The starting design is an antibody Fv set against a Novosphingobium protein that contains a transcriptional coactivator p15 (PC4) C-terminal domain. It sits on the target's strands and reaches into the adjoining loops. All structures and binding effects here are model predictions, so experiments might show something different.

Target sequence: MSKHIIFERMHRGELLRVTQDTYKGTTFANFRRWYPKDGDWKAGSKGVTMPLDALPALTAALMAYHGLEVPDGLETGS

Starting design: VH: QVQLQESGPGLVAPSQSLSITCTVSGFSLTNSWVNWVRQPPGKGLEWLGMILSAGSTYYNSALKSRLSISKDNSKSQVFLKMNSLHTDDTARYYCARMSPKGLDYWGQGTTVTVSS VL: DIVLTQSPASLSASVGETVTITCRASGNLYNALAWYQQKQGKSPQLLVYYASKLADGVPSRFSGSGSGTQYSLKINSLQPDDFGSYYCQHYYDNLNTFGGGTKLEIK

Predicted structure:
């Protein structure tokens, strides 16, 4: 399994992360809380996954929500 | 073995910009956080800001308008830039790795003197 | 922003004594607080994290305690090597501010 950290934020000593994970040849987005254990961050049991190819559309939706112009090609993400 | 080392200009004139480089080894910037902390002569520690694994940055609210933190993951370098320097910005500048244990490894620091 | 108020600003004590340094926060830290030691001319070193856990290699005569908005660092049986400055820092959120520091002088 491999992970690439896309986004992270601290709140009350816990960590929210968005990662790209690869497991058995399948790549997905993982929105999950991480907690400190034994001096390291550990992924917790609370989170959701989604297809990685859904992230361009989510990004465009969030940009539009904030009133930002969505770059050409983002929603088509291919 | 985790190491951090700061490299800066030493002496800078007022109103100019400060640039300091933190070179790290023994860990990857793609999964670790780096903080900047300064200490004026004879004074306490002042947190300046940090850069997270994915590149998000956070700054001391009083200094935010003058600070910029960036990094180059492939070169294992973190950069601090501070604009519009005053003599009050004279300090020793540190970079430090942040883990769930807090700031567990520190550089030796580099002294920057702001003087005409 | 969370403000940390550290006290006392300075103190003197003899080798063998026990001292306590306090750190008060303007809001609940959820134990996300660390203590650092800085000897003159040196970089700070982590002593305690999560309010009460000792960093690796730190002697057991150091201990941290507290919760919520009140935290303490205790040093039992002071040694000559313990003189220097001590700082608390929170990492409750993404703004990791320090307390004002405590200078410990050994008589």
């Amino acid at each position: 399994m491999s992970k690439h950290i896309i986004f992270e934020r601290m709140h009350r000593g816990e960590l929210l992360r968005v990662t790209q994970d690869t497991y058995k040849g399948t790549t997905f987005a993982n929105f999950r809380r991480w907690y400190p254990k034994d001096g390291d961050w550990k992924a917790g049991s609370k989170g959701v996954t989604m297809p990685l190819d859904a992230l361009p559309a989510l990004t465009a939706a969030l940009m539009a929500y904030h009133g930002l112009e969505v770059p050409d090609g983002l929603e088509t993400g291919s | 073995q985790v190491q951090l080392q700061e490299s800066g200009p030493g002496l800078v004139a007022p109103s100019q910009s400060l640039s300091i480089t933190c070179t790290v080894s023994g860990f990857s910037l793609t999964n670790s956080w780096v903080n900047w902390v300064r200490q004026p002569p004879g004074k306490g520690l002042e947190w300046l800001g940090m850069i997270l694994s994915a590149g998000s940055t956070y700054y001391n609210s009083a200094l935010k308008s003058r600070l910029s933190i960036s990094k180059d993951n492939s070169k294992s370098q973190v950069f601090l830039k501070m604009n519009s320097l005053h003599t009050d910005d004279t300090a020793r500048y540190y970079c430090a790795r942040m883990s769930p244990k807090g700031l567990d490894y520190w550089g030796q620091g580099t002294t920057v003197t702001v003087s005409s | 922003d969370i403000v940390l108020t550290q006290s006392p600003a300075s103190l003197s004590a003899s080798v063998g004594e026990t001292v306590t340094i306090t750190c008060r926060a303007s809001g609940n830290l959820y134990n996300a607080l660390a203590w650092y030691q800085q000897k003159q001319g040196k970089s700070p070193q982590l002593l305690v994290y999560y309010a009460s856990k000792l960093a690796d290699g730190v002697p057991s005569r150091f201990s941290g305690s507290g919760s919520g908005t009140q935290y303490s660092l205790k040093i039992n049986s002071l040694q000559p090597d313990d003189f220097g400055s001590y700082y608390c820092q929170h990492y409750y959120d993404n703004l990791n501010t320090f307390g004002g520091g405590t200078k410990l002088e050994i008589k």

Residues are numbered sequentially along each chain, not by an antibody scheme. Those marked heavy or light belong to the binder.

Heavy W33 and S53 hydrogen-bond to target E8, with heavy L52 packed alongside, while heavy CDR3 lies against the target's P36 to W41 stretch. Light CDR3 hydrogen-bonds to the target backbone at M10, R12 and G13.

The first mutant combines heavy N31S, W33I and M98L. The asparagine grazes target I5, the tryptophan covers target E8, M10 and L15, and the methionine has no lasting contact. Against the starting design, predicted binding is equivalent, and the replacements are not kept. Heavy I33 retains only target L15, while heavy L98 and light Y91 now meet target M10 and light N94 stops packing there. The new packing may offset the loss of the tryptophan.

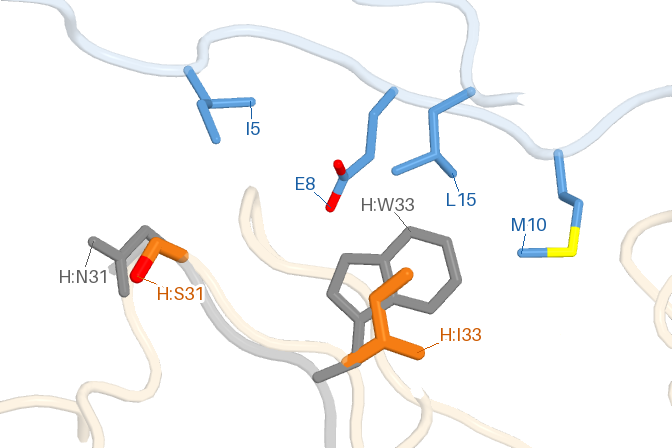
Heavy W33I and N31S near target I5, E8, M10 and L15, with old side chains in gray, new ones in orange and target residues in blue. Dashes in these pictures mark polar contacts in a single prediction; a bond that most other predictions lack is treated as absent in the text.

Next come heavy L52I, light Y91L and light D93S. The leucine rests against target E8, and both light residues skim target M10. Together, these replacements are predicted to weaken binding, so the starting design stays. Heavy I52 still meets target E8, and the light positions remain marginal, with light L91 also brushing target G13. These contacts do not explain the loss.

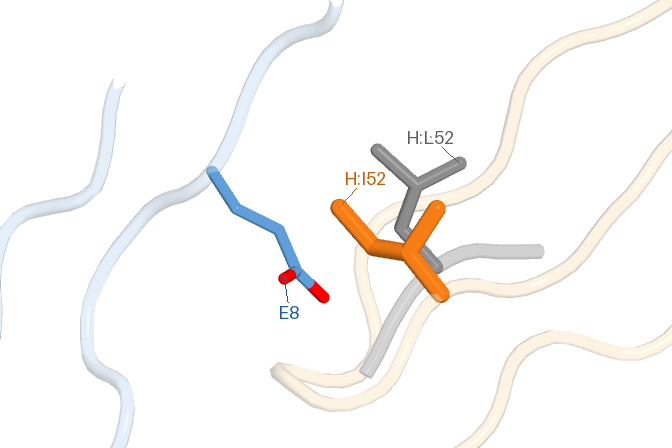
Heavy L52I beside target E8.

Another mutant joins heavy S53D, heavy K101H and light N94F. The serine touches target I5 and bonds to E8, the lysine lies against target G39, and the asparagine bonds to the backbone of target M10. Computed binding is far weaker, and the set is dropped. No reliable pose emerges. An aspartate could repel target E8, and phenylalanine cannot make a side-chain hydrogen bond, but neither effect is isolated.

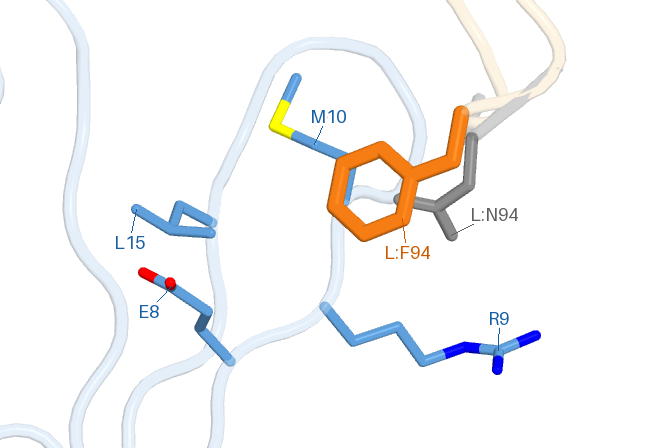
Light N94F laid onto the earlier design's pose, with target E8, R9, M10 and L15.

Light Y50F removes the hydroxyl from a CDR2 tyrosine that leans on target P36. Predicted affinity is essentially unaltered, and the tyrosine stays. Phenylalanine makes the same contact, which suggests that the ring does the packing and the hydroxyl adds little.

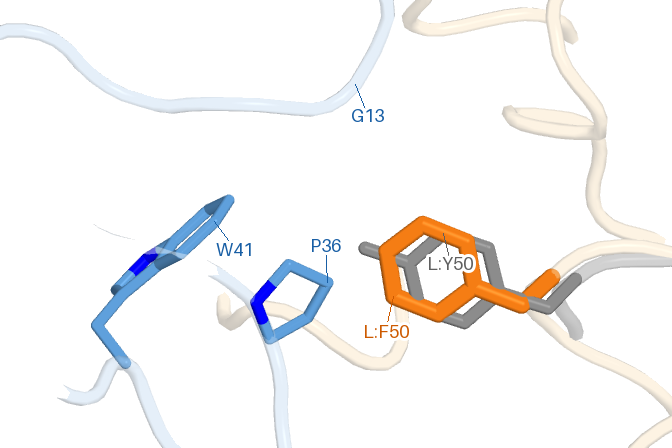
Light Y50F with target G13, P36 and W41.

Heavy W33V changes only the CDR1 tryptophan that bonds to target E8 and covers M10 and L15. With valine there, the modelled association seems to deteriorate, and the mutant is set aside. Its pose is uncertain, but valine has neither the reach nor the hydrogen-bond donor of an indole. The earlier isoleucine may have been tolerated because heavy M98L came with it.

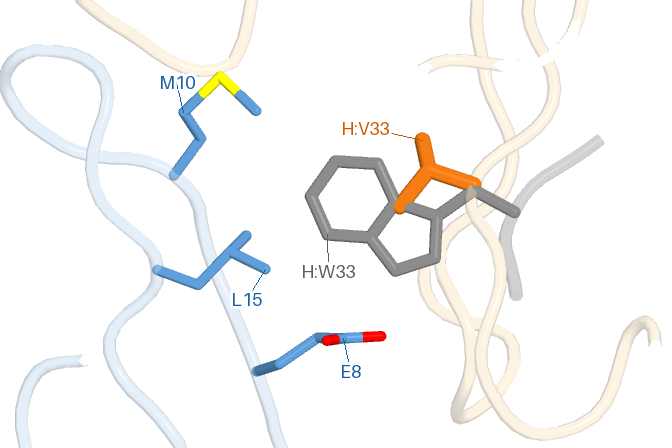
Heavy W33V with target E8, M10 and L15.

Light Y30M replaces a CDR1 tyrosine lying against target R12. Predicted binding moves in no clear direction, so the starting design remains. Methionine finds no stable contact, and light Y92 loses its backbone hydrogen bond to target R12. The interface apparently depends little on these interactions.

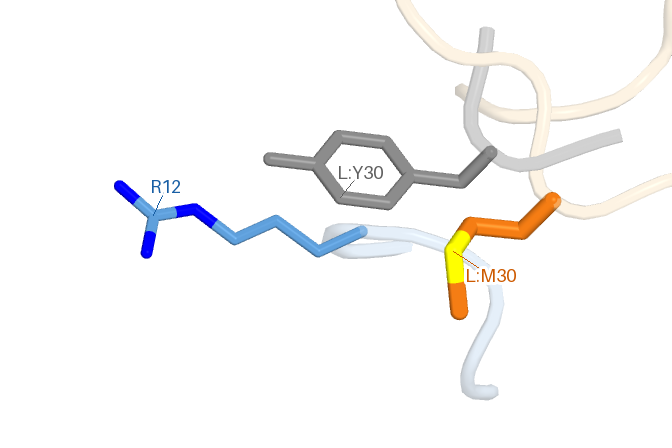
Light Y30M near target R12.

Heavy P100A alters the CDR3 proline nestled against target P36, G39, D40 and W41. Compared with the starting design, predicted binding is better, and this becomes the best design so far. Alanine keeps those contacts except for target G39. A smaller residue may fit more comfortably, or removing the proline ring may let the loop settle.

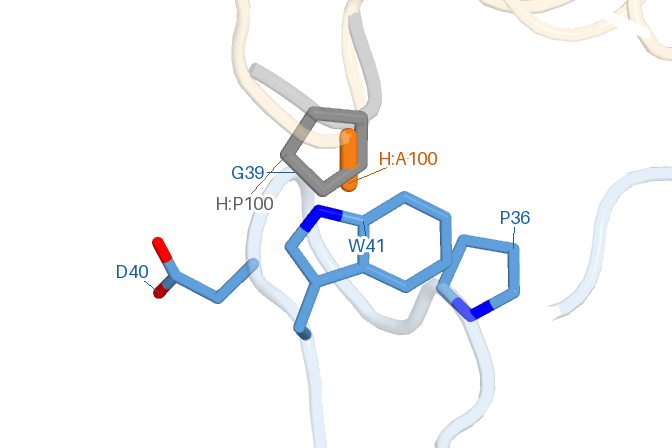
Heavy P100A among target P36, G39, D40 and W41.

Heavy A100V then enlarges that alanine, which touches target P36, D40 and W41. The replacement is predicted to weaken binding, so alanine is carried forward. Valine keeps these neighbours and regains target G39. Both proline and valine reach that glycine and fare worse than alanine, suggesting that this spot has little room for bulk.

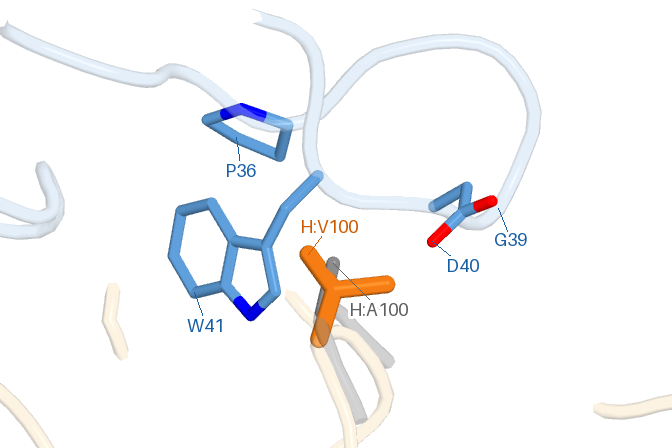
Heavy A100V among target P36, G39, D40 and W41.

Light N94D puts a negative charge on the CDR3 residue that packs against target M10 and bonds to its backbone. Computed binding is about the same as for the best design so far, which keeps its asparagine. Aspartate preserves those interactions and adds packing and a salt bridge with target R9. The cost of stripping water from the charges may cancel the gain.

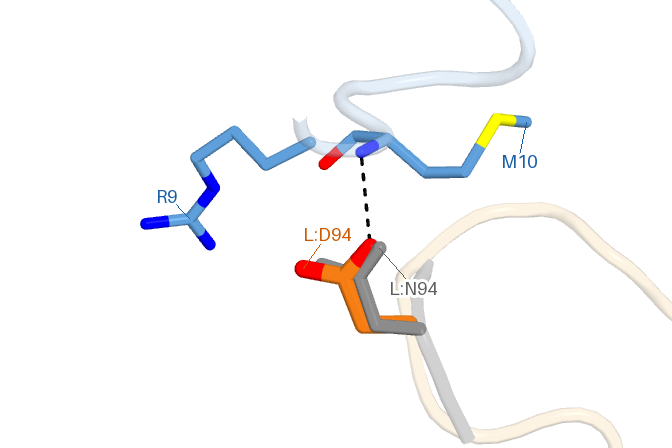
Light N94D with target R9 and M10.

Heavy S53G removes the side chain of the CDR2 serine that touches target I5 and hydrogen-bonds to E8. Predicted affinity is compromised, and serine stays. The backbone bond to target E8 survives and heavy A54 adds another, but the side-chain bond and the packing on target I5 disappear. The hydroxyl probably matters, and glycine may also loosen the loop.

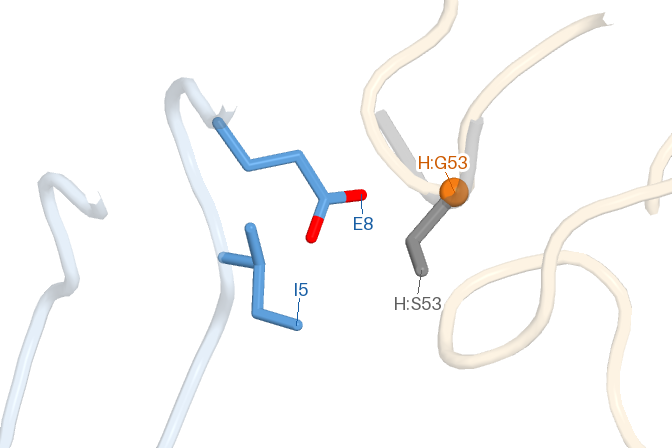
Heavy S53G with target I5 and E8.

Heavy W33P, heavy S53R and light Y91H arrive together. Both original heavy residues bond to target E8, while the tyrosine only brushes target M10. With this set, the modelled association seems to deteriorate sharply, and none of it is kept. There is no trustworthy pose to inspect. Disrupted bonding to target E8 is a plausible cause, despite arginine's complementary charge, and proline could distort the backbone, but the blame cannot be divided.

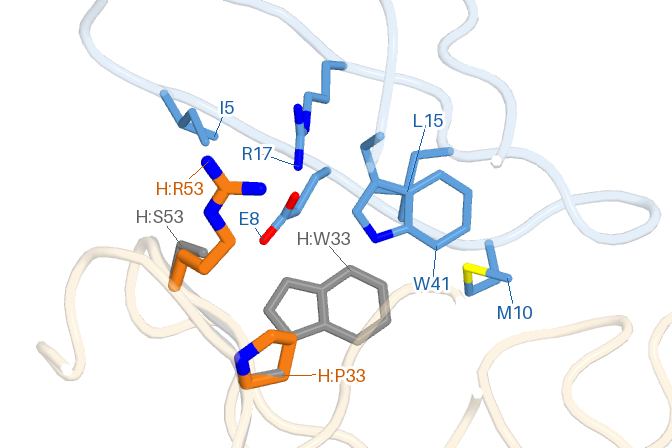
Heavy S53R and W33P with target I5, E8, M10, L15, R17 and W41.

Light Y30Q puts a polar amide in place of the ring beside target R12. The prediction shows no real shift in binding, and tyrosine is retained. Glutamine makes only glancing contact with the arginine. As with methionine, giving up this packing seems to cost little.

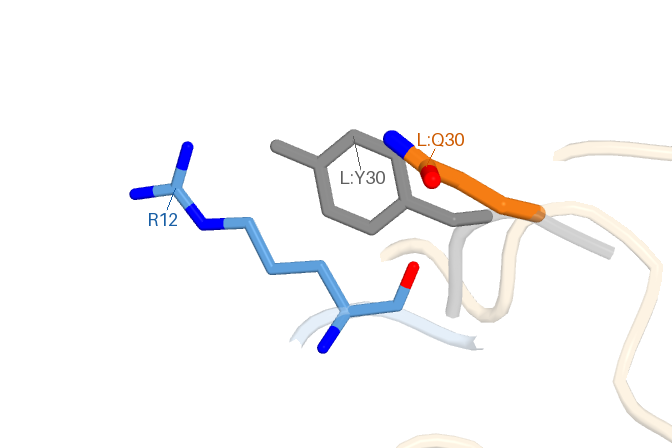
Light Y30Q near target R12.

Heavy N31S now appears alone, shortening the CDR1 residue that grazes target I5. Against the best design so far, predicted binding is equivalent, so it is not adopted. Serine touches target I5 just as lightly, as suits a position at the rim of the interface.

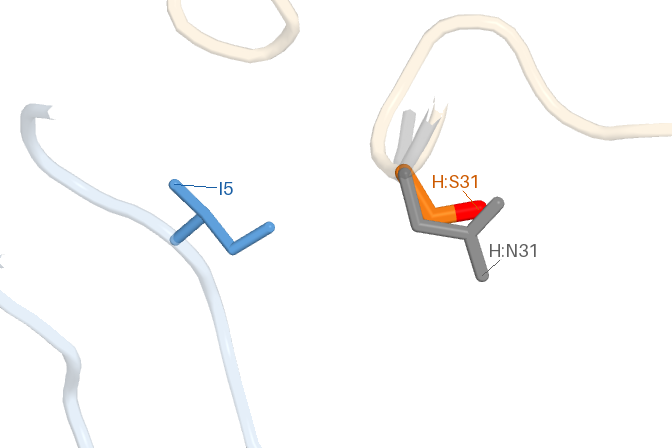
Heavy N31S near target I5.

The next mutant carries light A32S, Y92A and D93N. The alanine skims target G13 and the aspartate target M10, while the tyrosine packs against target R12 and makes backbone-to-backbone bonds with R12 and G13. These replacements are predicted to strengthen binding, and all join heavy P100A in the best design so far. Light S32 and N93 keep their faint contacts. Light A92 loses the bonds and merely brushes target M10 through G13, so the contacts do not explain the gain. Less bulk or the loss of a charge might help the loop sit, but no single replacement can be credited.

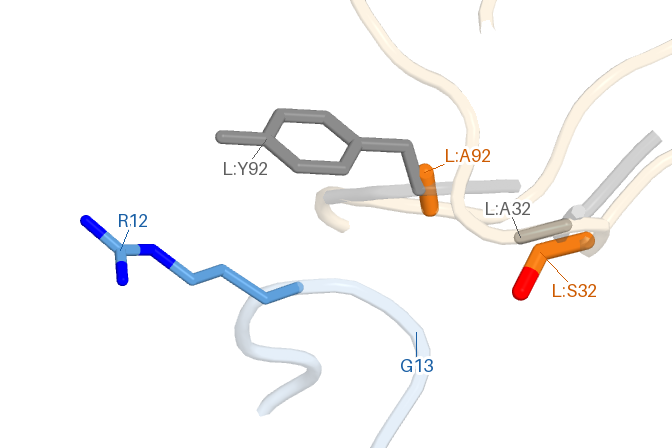
Light Y92A and A32S with target R12 and G13.

On that background come heavy Y58S, light S32Y and light Y91R. The old contacts are all faint: heavy Y58 with target E8 and R9, light S32 with target G13, and light Y91 with target M10. Computed binding is weaker, and the set is dropped. Light Y32 packs against target R12, G13 and P36, light R91 grazes target M10, G13 and W41, and light N93 bonds to the backbone of target R12. Meanwhile, heavy S58 loses touch, and light Y49 and Y50 give up their packing on target G39 and P36, respectively. The new tyrosine may displace its neighbours, or the arginine may be ill suited to largely nonpolar surroundings.

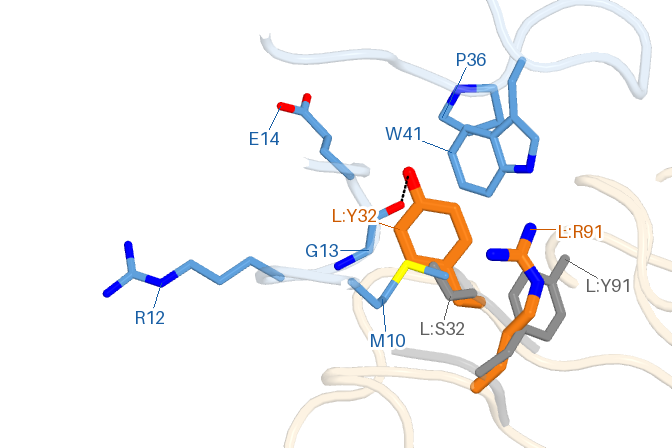
Light S32Y and Y91R with target M10, R12, G13, E14, P36 and W41.

The best design overall carries heavy P100A with light A32S, Y92A and D93N. It is predicted to bind far better than the start, and its interface is modelled with moderate confidence.

Final design: VH: QVQLQESGPGLVAPSQSLSITCTVSGFSLTNSWVNWVRQPPGKGLEWLGMILSAGSTYYNSALKSRLSISKDNSKSQVFLKMNSLHTDDTARYYCARMSAKGLDYWGQGTTVTVSS VL: DIVLTQSPASLSASVGETVTITCRASGNLYNSLAWYQQKQGKSPQLLVYYASKLADGVPSRFSGSGSGTQYSLKINSLQPDDFGSYYCQHYANNLNTFGGGTKLEIK

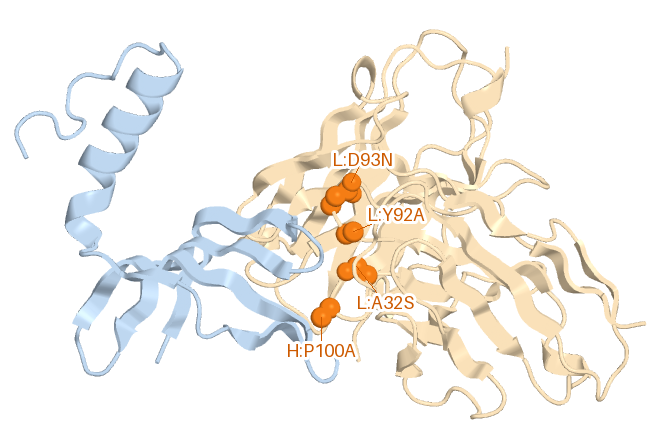
The whole final complex, with the target in pale blue, the binder in pale orange and the side chains that differ from the start as orange spheres.

The predictions favor a binder that surrounds target E8 with hydrogen-bond donors and covers the hydrophobic residues nearby. Tryptophan at heavy 33 does both, and serine at heavy 53 supplies a compact hydroxyl, flanked by heavy L52 on target E8 and heavy A54 on target I5 and I6. Against target D40 and W41, heavy 100 does best as a small alanine. An aromatic ring at light 50 suits target P36, and either asparagine or aspartate at light 94 can bond to the backbone of target M10. Light S32, A92 and N93 are favored as a group, while light 30 and heavy 31 tolerate the replacements tried.

The same predictions argue against shrinking heavy 33 on its own, removing the hydroxyl at heavy 53, or adding bulk at heavy 100. Charged residues at heavy 53 also deserve caution, though they appear only alongside other replacements. On this target, an added contact or salt bridge does not by itself bring tighter predicted binding.